The difficulty with this site is that it asks for two things at once. Part of it is greasy and wants to be covered, while the rest is polar loop and several arginines, which punish a careless charge. The target is tropinone reductase I from Pentapetalae, and the binder is an antibody Fv with a heavy and a light chain. No assay stands behind any of this: the structures and the binding outcomes are all computed.

Target sequence: MTALVTGGTRGIGHAVVEELAELGATVYTCSRNEEALNKCLQEWSVKGFKVNGCVCDVSSRPQRVKLIQNVSSAFHGKLNILVSSITPM

Starting antibody: VH: QVQLQQSGPEVVKPGASVKMSCKASGYTFTNYYMHWVRQKPGQGLDWIGYIQPKNGDTDYDEKFKGKATLTSDTSTSTAYMELSSLRSEDTAVYYCAREPDDDGYVPAFAYWGQGTLVTVSS VL: DIVMTQSPDSLAVSLGERVTMNCKSSQSDEYKFLLRFFLAWYQQKPGQSPKLLIYWASTRYSGVPDRFSGSGSGTDFTLTISSVQAEDVAVYYCQQSLFTTTFGGGTKLEIK

This is the structural model for those sequences.
């Protein structure tokens, strides 16, 4: 099972990333905040969660293109779940 | 309540330029991208581009590069579009549009201005 | 360039009938698995601005009546109106925004 969670570094989005990863999902996430993202990815790696991510403002086309390419590579063209969140920048 | 109020109709001659406005109210102008969409008479919708008011960053559909210029004024919460070198096929209604409220990424336009009719007449 | 093809171009139905209209993307196989998450439907009544109906291919926007539903995956999507009302006379547009934003040509709905 593969999931993309936008805004996964804080609040509801962070909880969703952890819940999906605990259920065995491969999760890709993004955040506008590089520091928060790197901290979360390190924490999730320590927990053994399959979570990757990048810094991305999804409303920006150049950044969205990069995200889509990264997600496609990470998931080998298969996405089961998309979740968006209201995580502040 | 979110409101996008566009400037009135324009009648111009071929070769001229026109600059139209989209005044935003009911939300924090710098938190949302502003998109522009063209609709020729009796035809469908064409995405023109967007501006990010926070920093002035723009993006355009390829066919509007060099034709449209997007700017904004954060002090008046107003987005602008200038169309240059107008021809008769540029006659259309031009809309500004904004994405849904910021509860995450929703790639759609929930709020639309009323449209600005530009008529290019020889 | 991506093309969004809508069919039929127009249709006329009786009040209360079920209506289905289609939208197909020319998006490449590599990225089509993401398309449904960037697909929206709009209604435009005569003389009005477009109104958002559906986003993420199947999620109704706030205030949209239950009779409107969206479905589909890959490159093929549908908008369904379960029981057409008089106020549903409009042109319906699909839109994708995976890389760049592209609208379909529209389907015009009329009442017989």
């Amino acid at each position: 099972m593969t999931a993309l969670v936008t805004g996964g570094t804080r609040g509801i989005g962070h909880a969703v990333v952890e819940e999906l990863a605990e259920l065995g999902a491969t999760v890709y996430t993004c955040s506008r905040n590089e520091e928060a993202l790197n901290k979360c990815l390190q924490e999730w790696s320590v927990k053994g969660f399959k979570v990757n991510g990048c810094v991305c403002d999804v409303s920006s086309r150049p950044q969205r293109v990069k995200l889509i390419q990264n997600v496609s590579s990470a998931f080998h063209g298969k996405l089961n779940i998309l979740v968006s969140s209201i995580t502040p920048m | 309540q979110v409101q996008l109020q566009q400037s009135g109709p324009e009648v111009v001659k071929p070769g001229a330029s026109v600059k139209m406005s989209c005044k935003a109210s009911g939300y924090t102008f710098t938190n949302y991208y502003m998109h522009w969409v063209r609709q020729k008479p009796g035809q469908g919708l064409d995405w023109i581009g967007y501006i990010q008011p926070k920093n002035g960053d723009t993006d355009y559909d390829e066919k509007f590069k060099g034709k449209a210029t997007l700017t904004s004024d954060t002090s008046t919460s107003t987005a602008y579009m200038e169309l240059s070198s107008l021809r008769s096929e540029d006659t259309a209604v031009y809309y500004c549009a904004r994405e849904p409220d910021d509860d995450g990424y929703v790639p759609a336009f929930a709020y639309w201005g009323q449209g600005t009719l530009v008529t290019v007449s020889s | 360039d991506i093309v969004m093809t809508q069919s039929p171009d127009s249709l006329a139905v009786s009040l209360g009938e079920r209506v289905t209209m289609n939208c197909k993307s020319s998006q490449s196989d590599e990225y089509k698995f993401l398309l449904r998450f960037f697909l929206a439907w709009y209604q435009q009544k005569p003389g009005q601005s477009p109104k958002l109906l559906i986003y993420w291919a199947s999620t109704r926007y706030s205030g949209v009546p239950d009779r409107f539903s969206g479905s589909g995956s890959g490159t093929d999507f549908t908008l369904t109106i379960s029981s057409v009302q008089a106020e549903d006379v409009a042109v319906y547009y699909c839109q994708q925004s995976l890389f760049t934003t592209t609208f379909g040509g529209g389907t015009k709905l009329e009442i017989k």

Numbers simply count along each chain as shown. On the target, I68, V71, L79 and L82 make up much of the greasy part, D57, S59 and S60 are polar loop, and R10, R32, R61 and R64 bring positive charge. At the start, the light chain's first CDR loop (CDR-L1) covers most of the grease. Heavy Y33, Y50, D59 and E99 handle the target's D57, R61 and S59. Each step below is tried on the parent sequence, meaning the best design so far.

Step 1 combines two light-chain substitutions, R36K in CDR-L1 and L98I in CDR-L3. Against the parent sequence, the pair likely loses on binding, so the parent stays. Light R36 only grazes the target's L79, while K36 rests on L82. Light 98 keeps its backbone H-bond to the target's R64 and its packing on I68. The contacts don't explain the loss, and the two changes can't be separated.

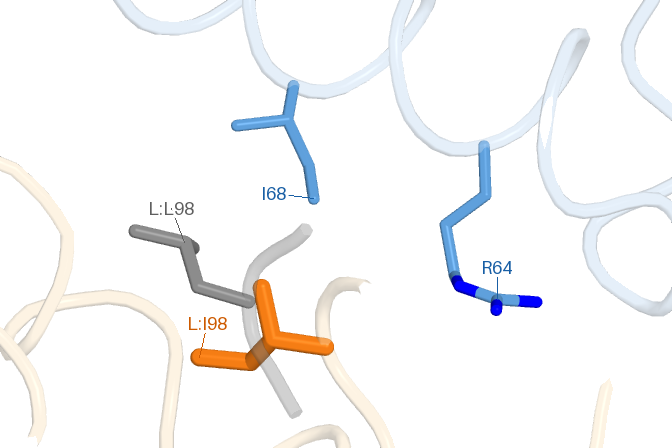
Light L98I near the target's R64 and I68, with the old side chain in gray, the new one in orange and the target in blue. The close-ups each come from a single predicted structure, whose polar contacts are dashed; the text follows the consensus of the predictions, so the two can differ.

Step 2 is light R36P alone. Adding it should make binding tighter, by the model's prediction, and it becomes part of the parent sequence. The arginine has only a marginal touch on the target's L79, and the proline has no steady contact at all. Elsewhere, heavy Y105 picks up packing on the target's C30. One plausible reading is that a charged side chain earns little beside this greasy surface.

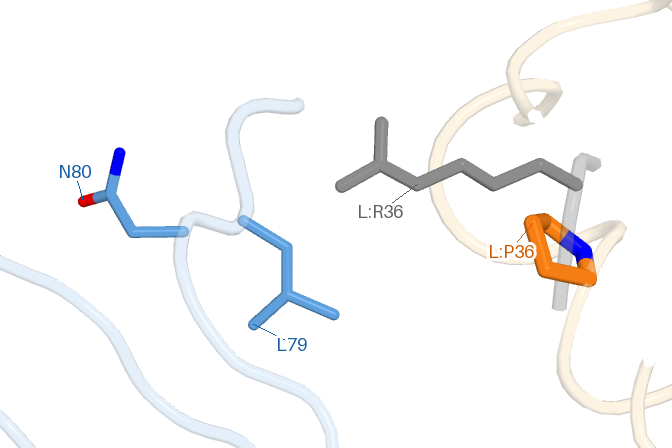
Light R36P, drawn with the target's L79 and N80.

Step 3 changes three light-chain residues: F33R, W56H and S97E. Here's the takeaway for the trio: predicted binding deteriorates, and the parent sequence is kept. Light F33 packs on the target's V71, S72, G77, K78 and L79. R33 keeps only K78 and L79, plus an H-bond to the backbone of G77. W56 loses most of its hold on the target's S84, while E97 gains a salt bridge with R64. The pose also shifts, so no single change can be blamed, though swapping an aromatic ring for a charge probably doesn't suit the greasy patch.

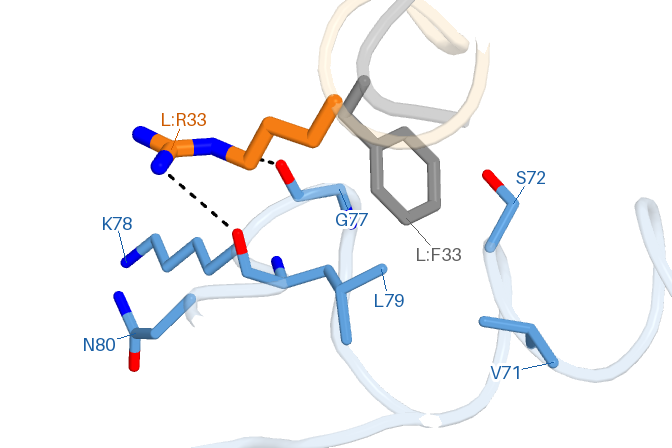
Light F33R among the target's V71, S72, G77, K78, L79 and N80.

Step 4 is light F33L by itself. Were the antibody to take it on, the predicted result would be a loss of binding, so the parent sequence stands. Leucine still packs on the target's K78 and L79 but gives up V71, S72 and G77, and neighboring light Y31 also lets go of S72. Leucine is smaller than phenylalanine and has no ring, which probably leaves this patch less well covered.

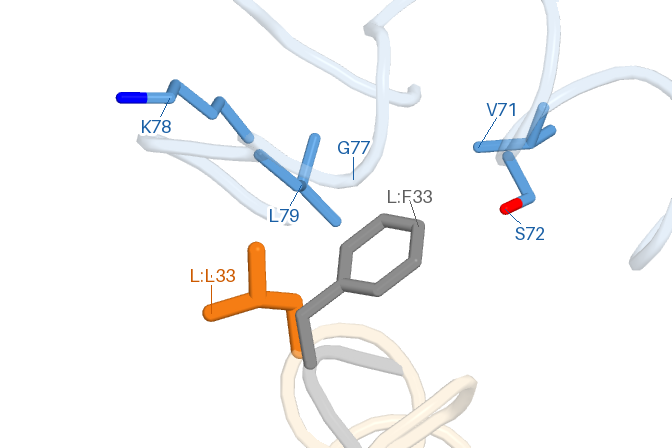
Light F33L against the target's V71, S72, G77, K78 and L79.

Step 5 puts P100I and P107Q into the heavy chain's CDR-H3. Against the parent sequence, the pair likely loses on binding, and by a wide margin, so neither is carried forward. Neither proline has a steady contact with the target beforehand, and the model can't settle on a reliable pose afterwards. The contacts therefore offer no explanation, and the step doesn't say which substitution is responsible.

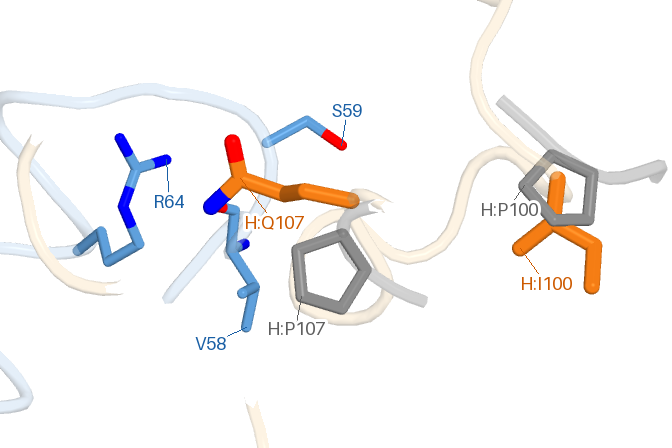
Heavy P107Q and P100I laid onto the earlier design's pose, near the target's V58, S59 and R64.

Step 6 is heavy Y33D, in CDR-H1. Adding it should make binding much weaker, according to the model, and the parent sequence is unchanged. Heavy Y33 H-bonds to the target's D57 and packs on D57, S59 and S60. With aspartate there, the predicted pose is no longer trustworthy. The likely trouble is a negative charge facing the target's own aspartate, with the aromatic ring gone as well.

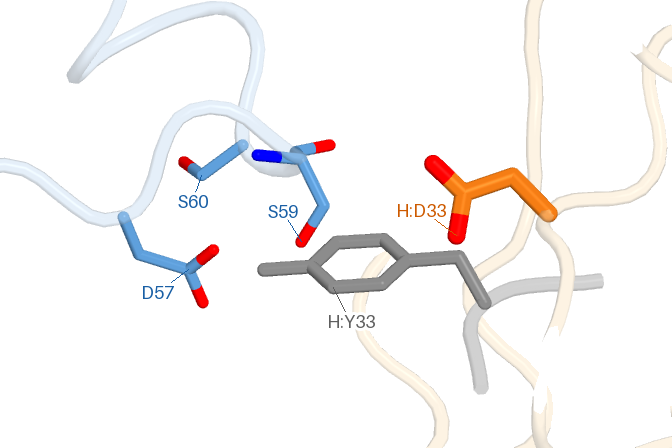
Heavy Y33D beside the target's D57, S59 and S60.

Step 7 makes three heavy-chain substitutions: Y50Q and D59R in CDR-H2, and V106Y in CDR-H3. Here's the takeaway for the set: predicted binding deteriorates badly, and the parent sequence stays. Before the change, heavy Y50 H-bonds to the backbone of the target's R61, D59 forms a salt bridge with that same arginine, and V106 touches nothing steadily. The new pose is too uncertain to read. D59R would set positive against positive, which probably hurts, but the step doesn't isolate it.

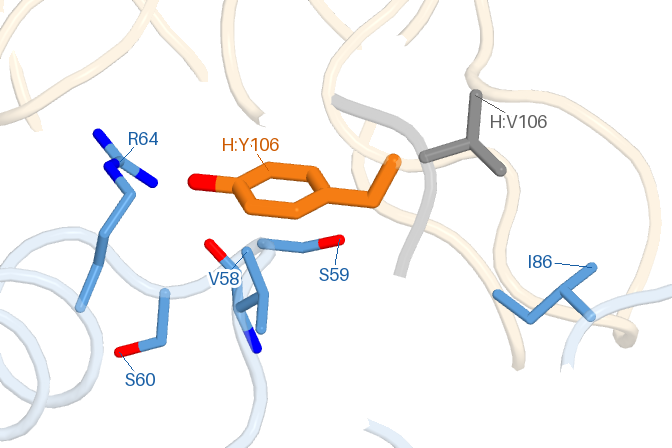
Heavy V106Y laid onto the earlier design's pose, with the target's V58, S59, S60, R64 and I86.

Step 8 joins heavy E99L, in CDR-H3, with light F33L. Were the antibody to take on both, the predicted result would be a loss of binding, and the parent sequence remains. Heavy E99 trades its H-bond to the target's S59 for simple packing on it, and light L33 keeps only L79. Heavy H35 does gain an H-bond to S59, but heavy Y33 loses its own to D57. Light F33L already costs binding alone on this parent, so the share due to E99L is unclear.

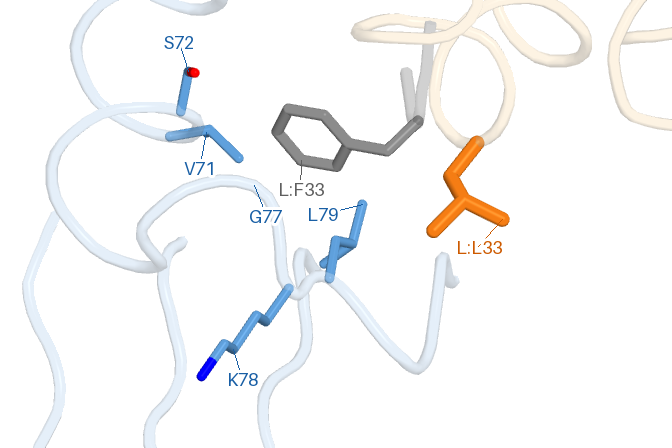
Light F33L with the target's V71, S72, G77, K78 and L79.

Step 9 is heavy Y33G. Against the parent sequence, it likely loses on binding, so it is dropped. Glycine has no side chain to reach the target, and all the contacts with D57, S59 and S60 vanish. Heavy Q52 picks up an H-bond to D57 and heavy N31 a backbone H-bond to R32, but heavy Y50 loses its H-bond to the backbone of R61. These replacements apparently don't make up for the missing tyrosine.

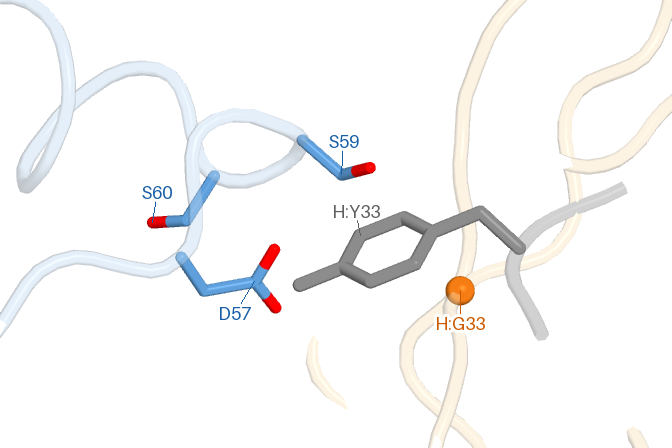
Heavy Y33G near the target's D57, S59 and S60.

Step 10 rewrites part of CDR-L1 with light K32S, L34Y and F37L. Adding the three should make binding tighter, the model predicts, and all of them join the parent sequence. Light 32 has no steady contact before or after. L34 packs on the target's I68 and V71; Y34 adds L4 and L79, plus H-bonds to S72 and its backbone. L37 swaps T6 for S84 and keeps L82. Tyrosine's larger, partly polar ring probably suits this mixed pocket, though the credit belongs to the group.

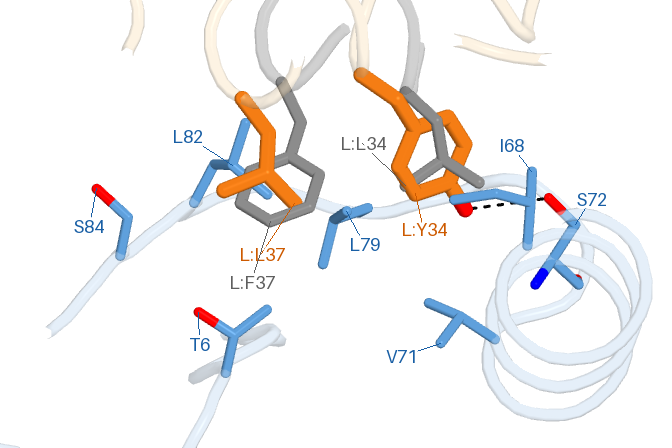
Light L34Y and F37L among the target's T6, I68, V71, S72, L79, L82 and S84.

Step 11 is light F38E, also in CDR-L1. Here's the takeaway: predicted binding deteriorates sharply, and the parent sequence holds. Light F38 packs on the target's V58, R64 and I68. Glutamate might look attractive next to R64, yet the model finds no dependable pose. Presumably one favorable charge can't replace an aromatic ring that also covers V58 and I68.

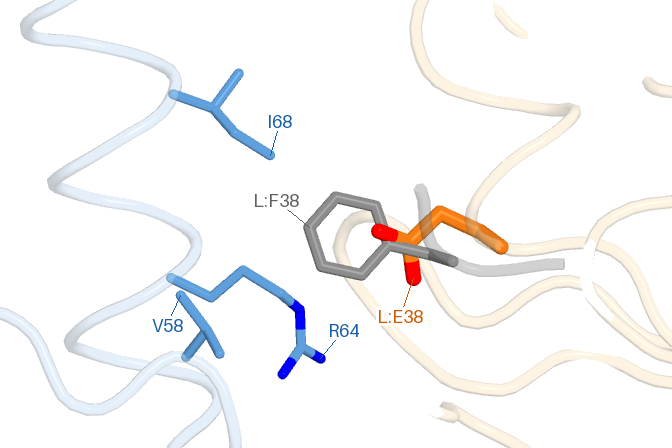
Light F38E with the target's V58, R64 and I68.

Step 12 brings together heavy Y33K, heavy D102L and light Y55M. Were the antibody to take on all three, the expected result would be a large loss of binding, so the parent sequence stays. Heavy K33 actually forms a salt bridge with the target's D57 and an H-bond to S59, and L102 packs on I86. In exchange, heavy Y50 loses its H-bond to the backbone of R61, and D59 no longer packs on R61. An added positive charge near R61 may be part of the problem, but the three aren't separated.

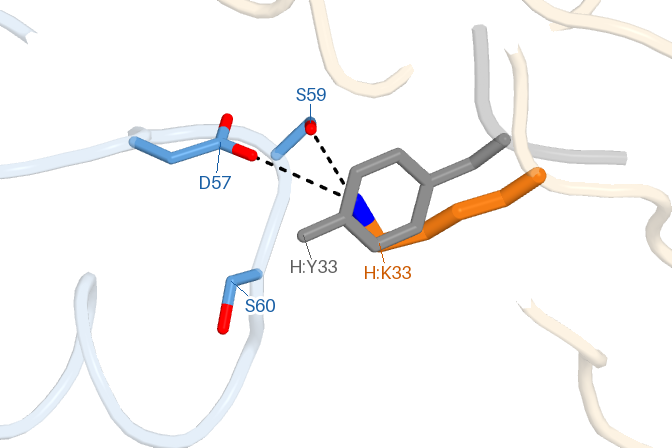
Heavy Y33K facing the target's D57, S59 and S60.

Step 13 pairs heavy D103E, in CDR-H3, with light P36L. Against the parent sequence, the pair likely ties on binding, and neither is adopted. Heavy D103 has a backbone H-bond to the target's R32 and another H-bond to T87; E103 has a salt bridge with R10 instead. Light 36 packs on L82 either way. Both acids find a partner in this positively charged corner, which may be why little changes.

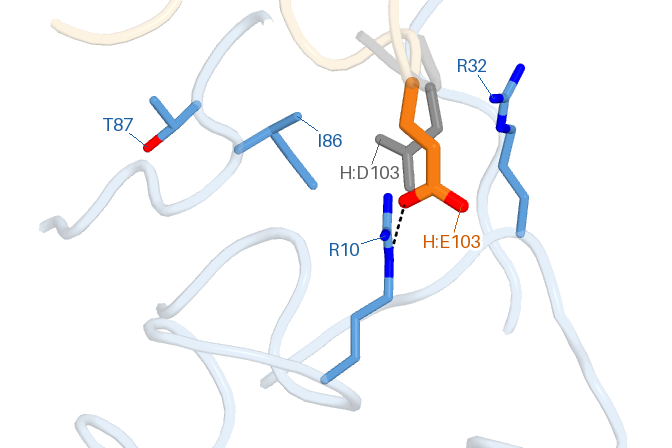
Heavy D103E near the target's R10, R32, I86 and T87.

Step 14 combines heavy P107Q with light F33L. Adding both should make binding tighter in the model's estimate, and both enter the parent sequence. Heavy Q107 now packs on the target's V58, where the proline has no steady contact. Light L33 packs on K78 and L79, while light Y31 gains Q69 and S72. F33L loses when tried alone in step 4, but its neighbors at light 34 and 37 have since changed, so the smaller side chain may fit better now. The step can't divide the credit.

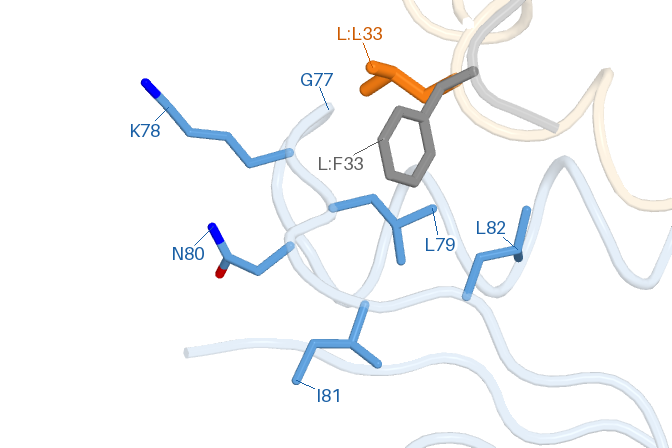
Light F33L with the target's G77, K78, L79, N80, I81 and L82.

Step 15 is heavy P100I alone. Here's the takeaway: predicted binding deteriorates heavily, and the parent sequence keeps its proline. Neither residue touches the target steadily, so direct contact can't explain the drop. What does change is nearby: heavy G104 loses its backbone H-bond to the target's S59, and light Y31 loses Q69 and S72.

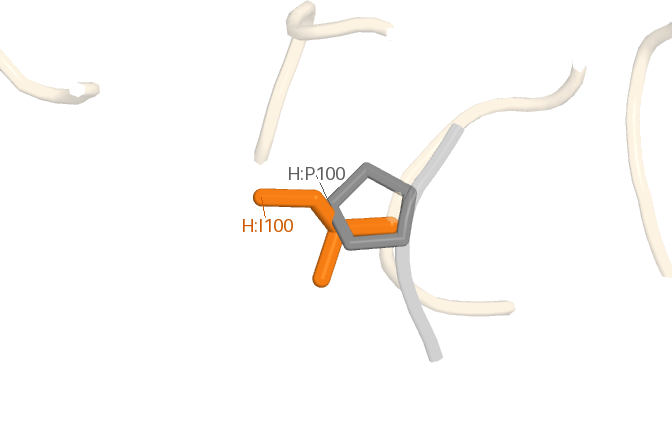
Heavy P100I, with no target residue close enough to be drawn.

Step 16 merges heavy D59Q with light Y34A and L98D. Were the antibody to take on the set, the predicted result would be a severe loss of binding, and the parent sequence stands. Heavy D59 has its salt bridge with the target's R61, light Y34 covers L4, I68, V71, S72 and L79, and light L98 packs on I68. The modelled pose afterwards is unreliable. Each substitution removes charge, bulk or grease where the parent uses it, so any of them could contribute.

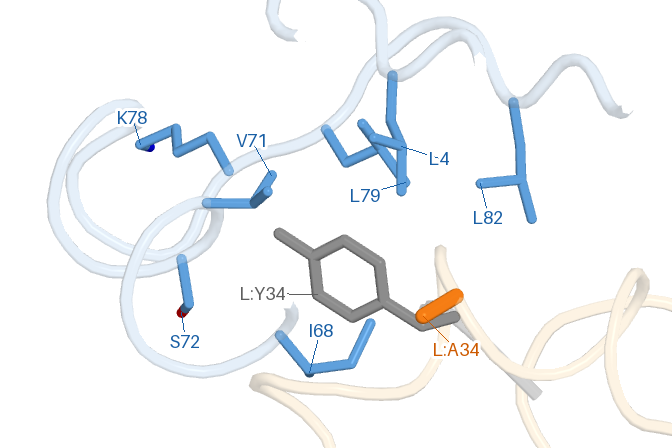
Light Y34A laid onto the earlier design's pose, with the target's L4, I68, V71, S72, K78, L79 and L82.

Step 17 pairs heavy G104V with light F99V, in CDR-L3. Against the parent sequence, it likely loses on binding by a large margin, so nothing changes. Heavy 104 gives up its backbone H-bond to the target's S59. Light V99 keeps its backbone H-bond to R64 and its packing on V65 but loses I68, as might be expected from a smaller side chain. Heavy Q107 also comes off V58. Which substitution matters more is unknown.

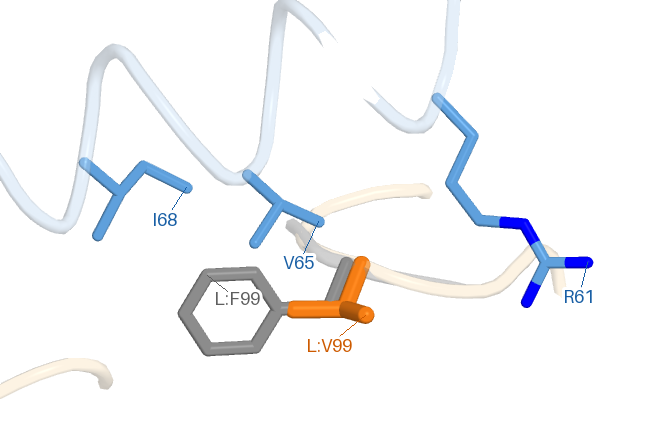
Light F99V beside the target's R61, V65 and I68.

Step 18 is heavy Q107P with light Y34L. Adding the pair should make binding far weaker, the model predicts, and the parent sequence survives. Heavy P107 barely reaches the target's V58. Light L34 holds I68 and V71 but drops L4, S72 and L79, which fits a smaller side chain without a ring. Both changes undo earlier ones, and their effects can't be told apart.

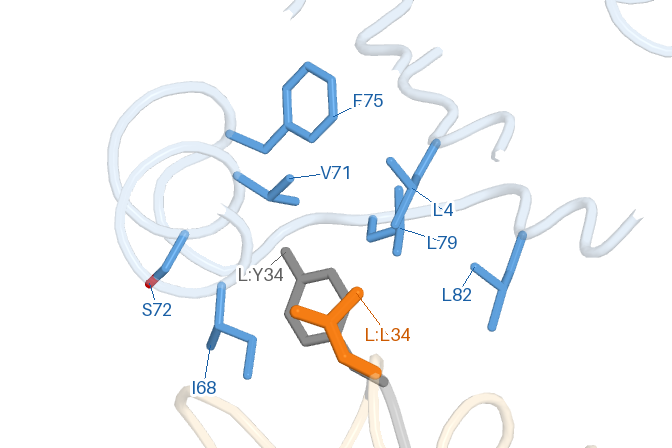
Light Y34L among the target's L4, I68, V71, S72, F75, L79 and L82.

The overall best is therefore the parent sequence set in step 14, predicted to bind far better than the starting antibody. It carries heavy P107Q and light K32S, F33L, L34Y, R36P and F37L.

Final antibody: VH: QVQLQQSGPEVVKPGASVKMSCKASGYTFTNYYMHWVRQKPGQGLDWIGYIQPKNGDTDYDEKFKGKATLTSDTSTSTAYMELSSLRSEDTAVYYCAREPDDDGYVQAFAYWGQGTLVTVSS VL: DIVMTQSPDSLAVSLGERVTMNCKSSQSDEYSLYLPLFLAWYQQKPGQSPKLLIYWASTRYSGVPDRFSGSGSGTDFTLTISSVQAEDVAVYYCQQSLFTTTFGGGTKLEIK

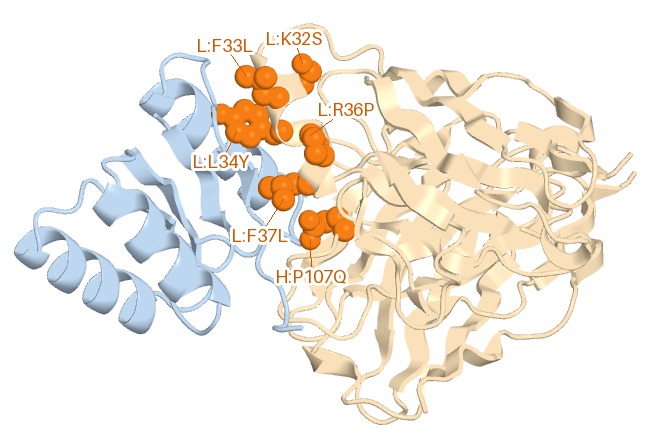
The whole final complex, with the target in pale blue, the binder in pale orange and the side chains that differ from the start as orange spheres.

So what does this target want from a binder? The predictions favor tyrosine at heavy 33, against the target's D57, S59 and S60. Aspartate and glycine both lose there alone, and lysine loses in company despite its salt bridge. They also favor keeping heavy Y50 and an acid at heavy 59 for the target's R61, and E99 for S59, though those positions are only ever changed alongside others. Heavy P100 is worth leaving alone even though it touches nothing.

On the light chain, the greasy patch favors an aromatic at 38 and, with less certainty, tyrosine at 34 and phenylalanine at 99. Position 33 depends on its neighbors: leucine loses in the original loop but is part of a winning pair once 34 and 37 have changed. At 36, proline beats arginine, and leucine looks about as good as proline. The main things to avoid are a negative charge facing D57, a charge in place of an aromatic over the grease, and judging a substitution by one new salt bridge. Whether any of these antibodies really binds is still unknown.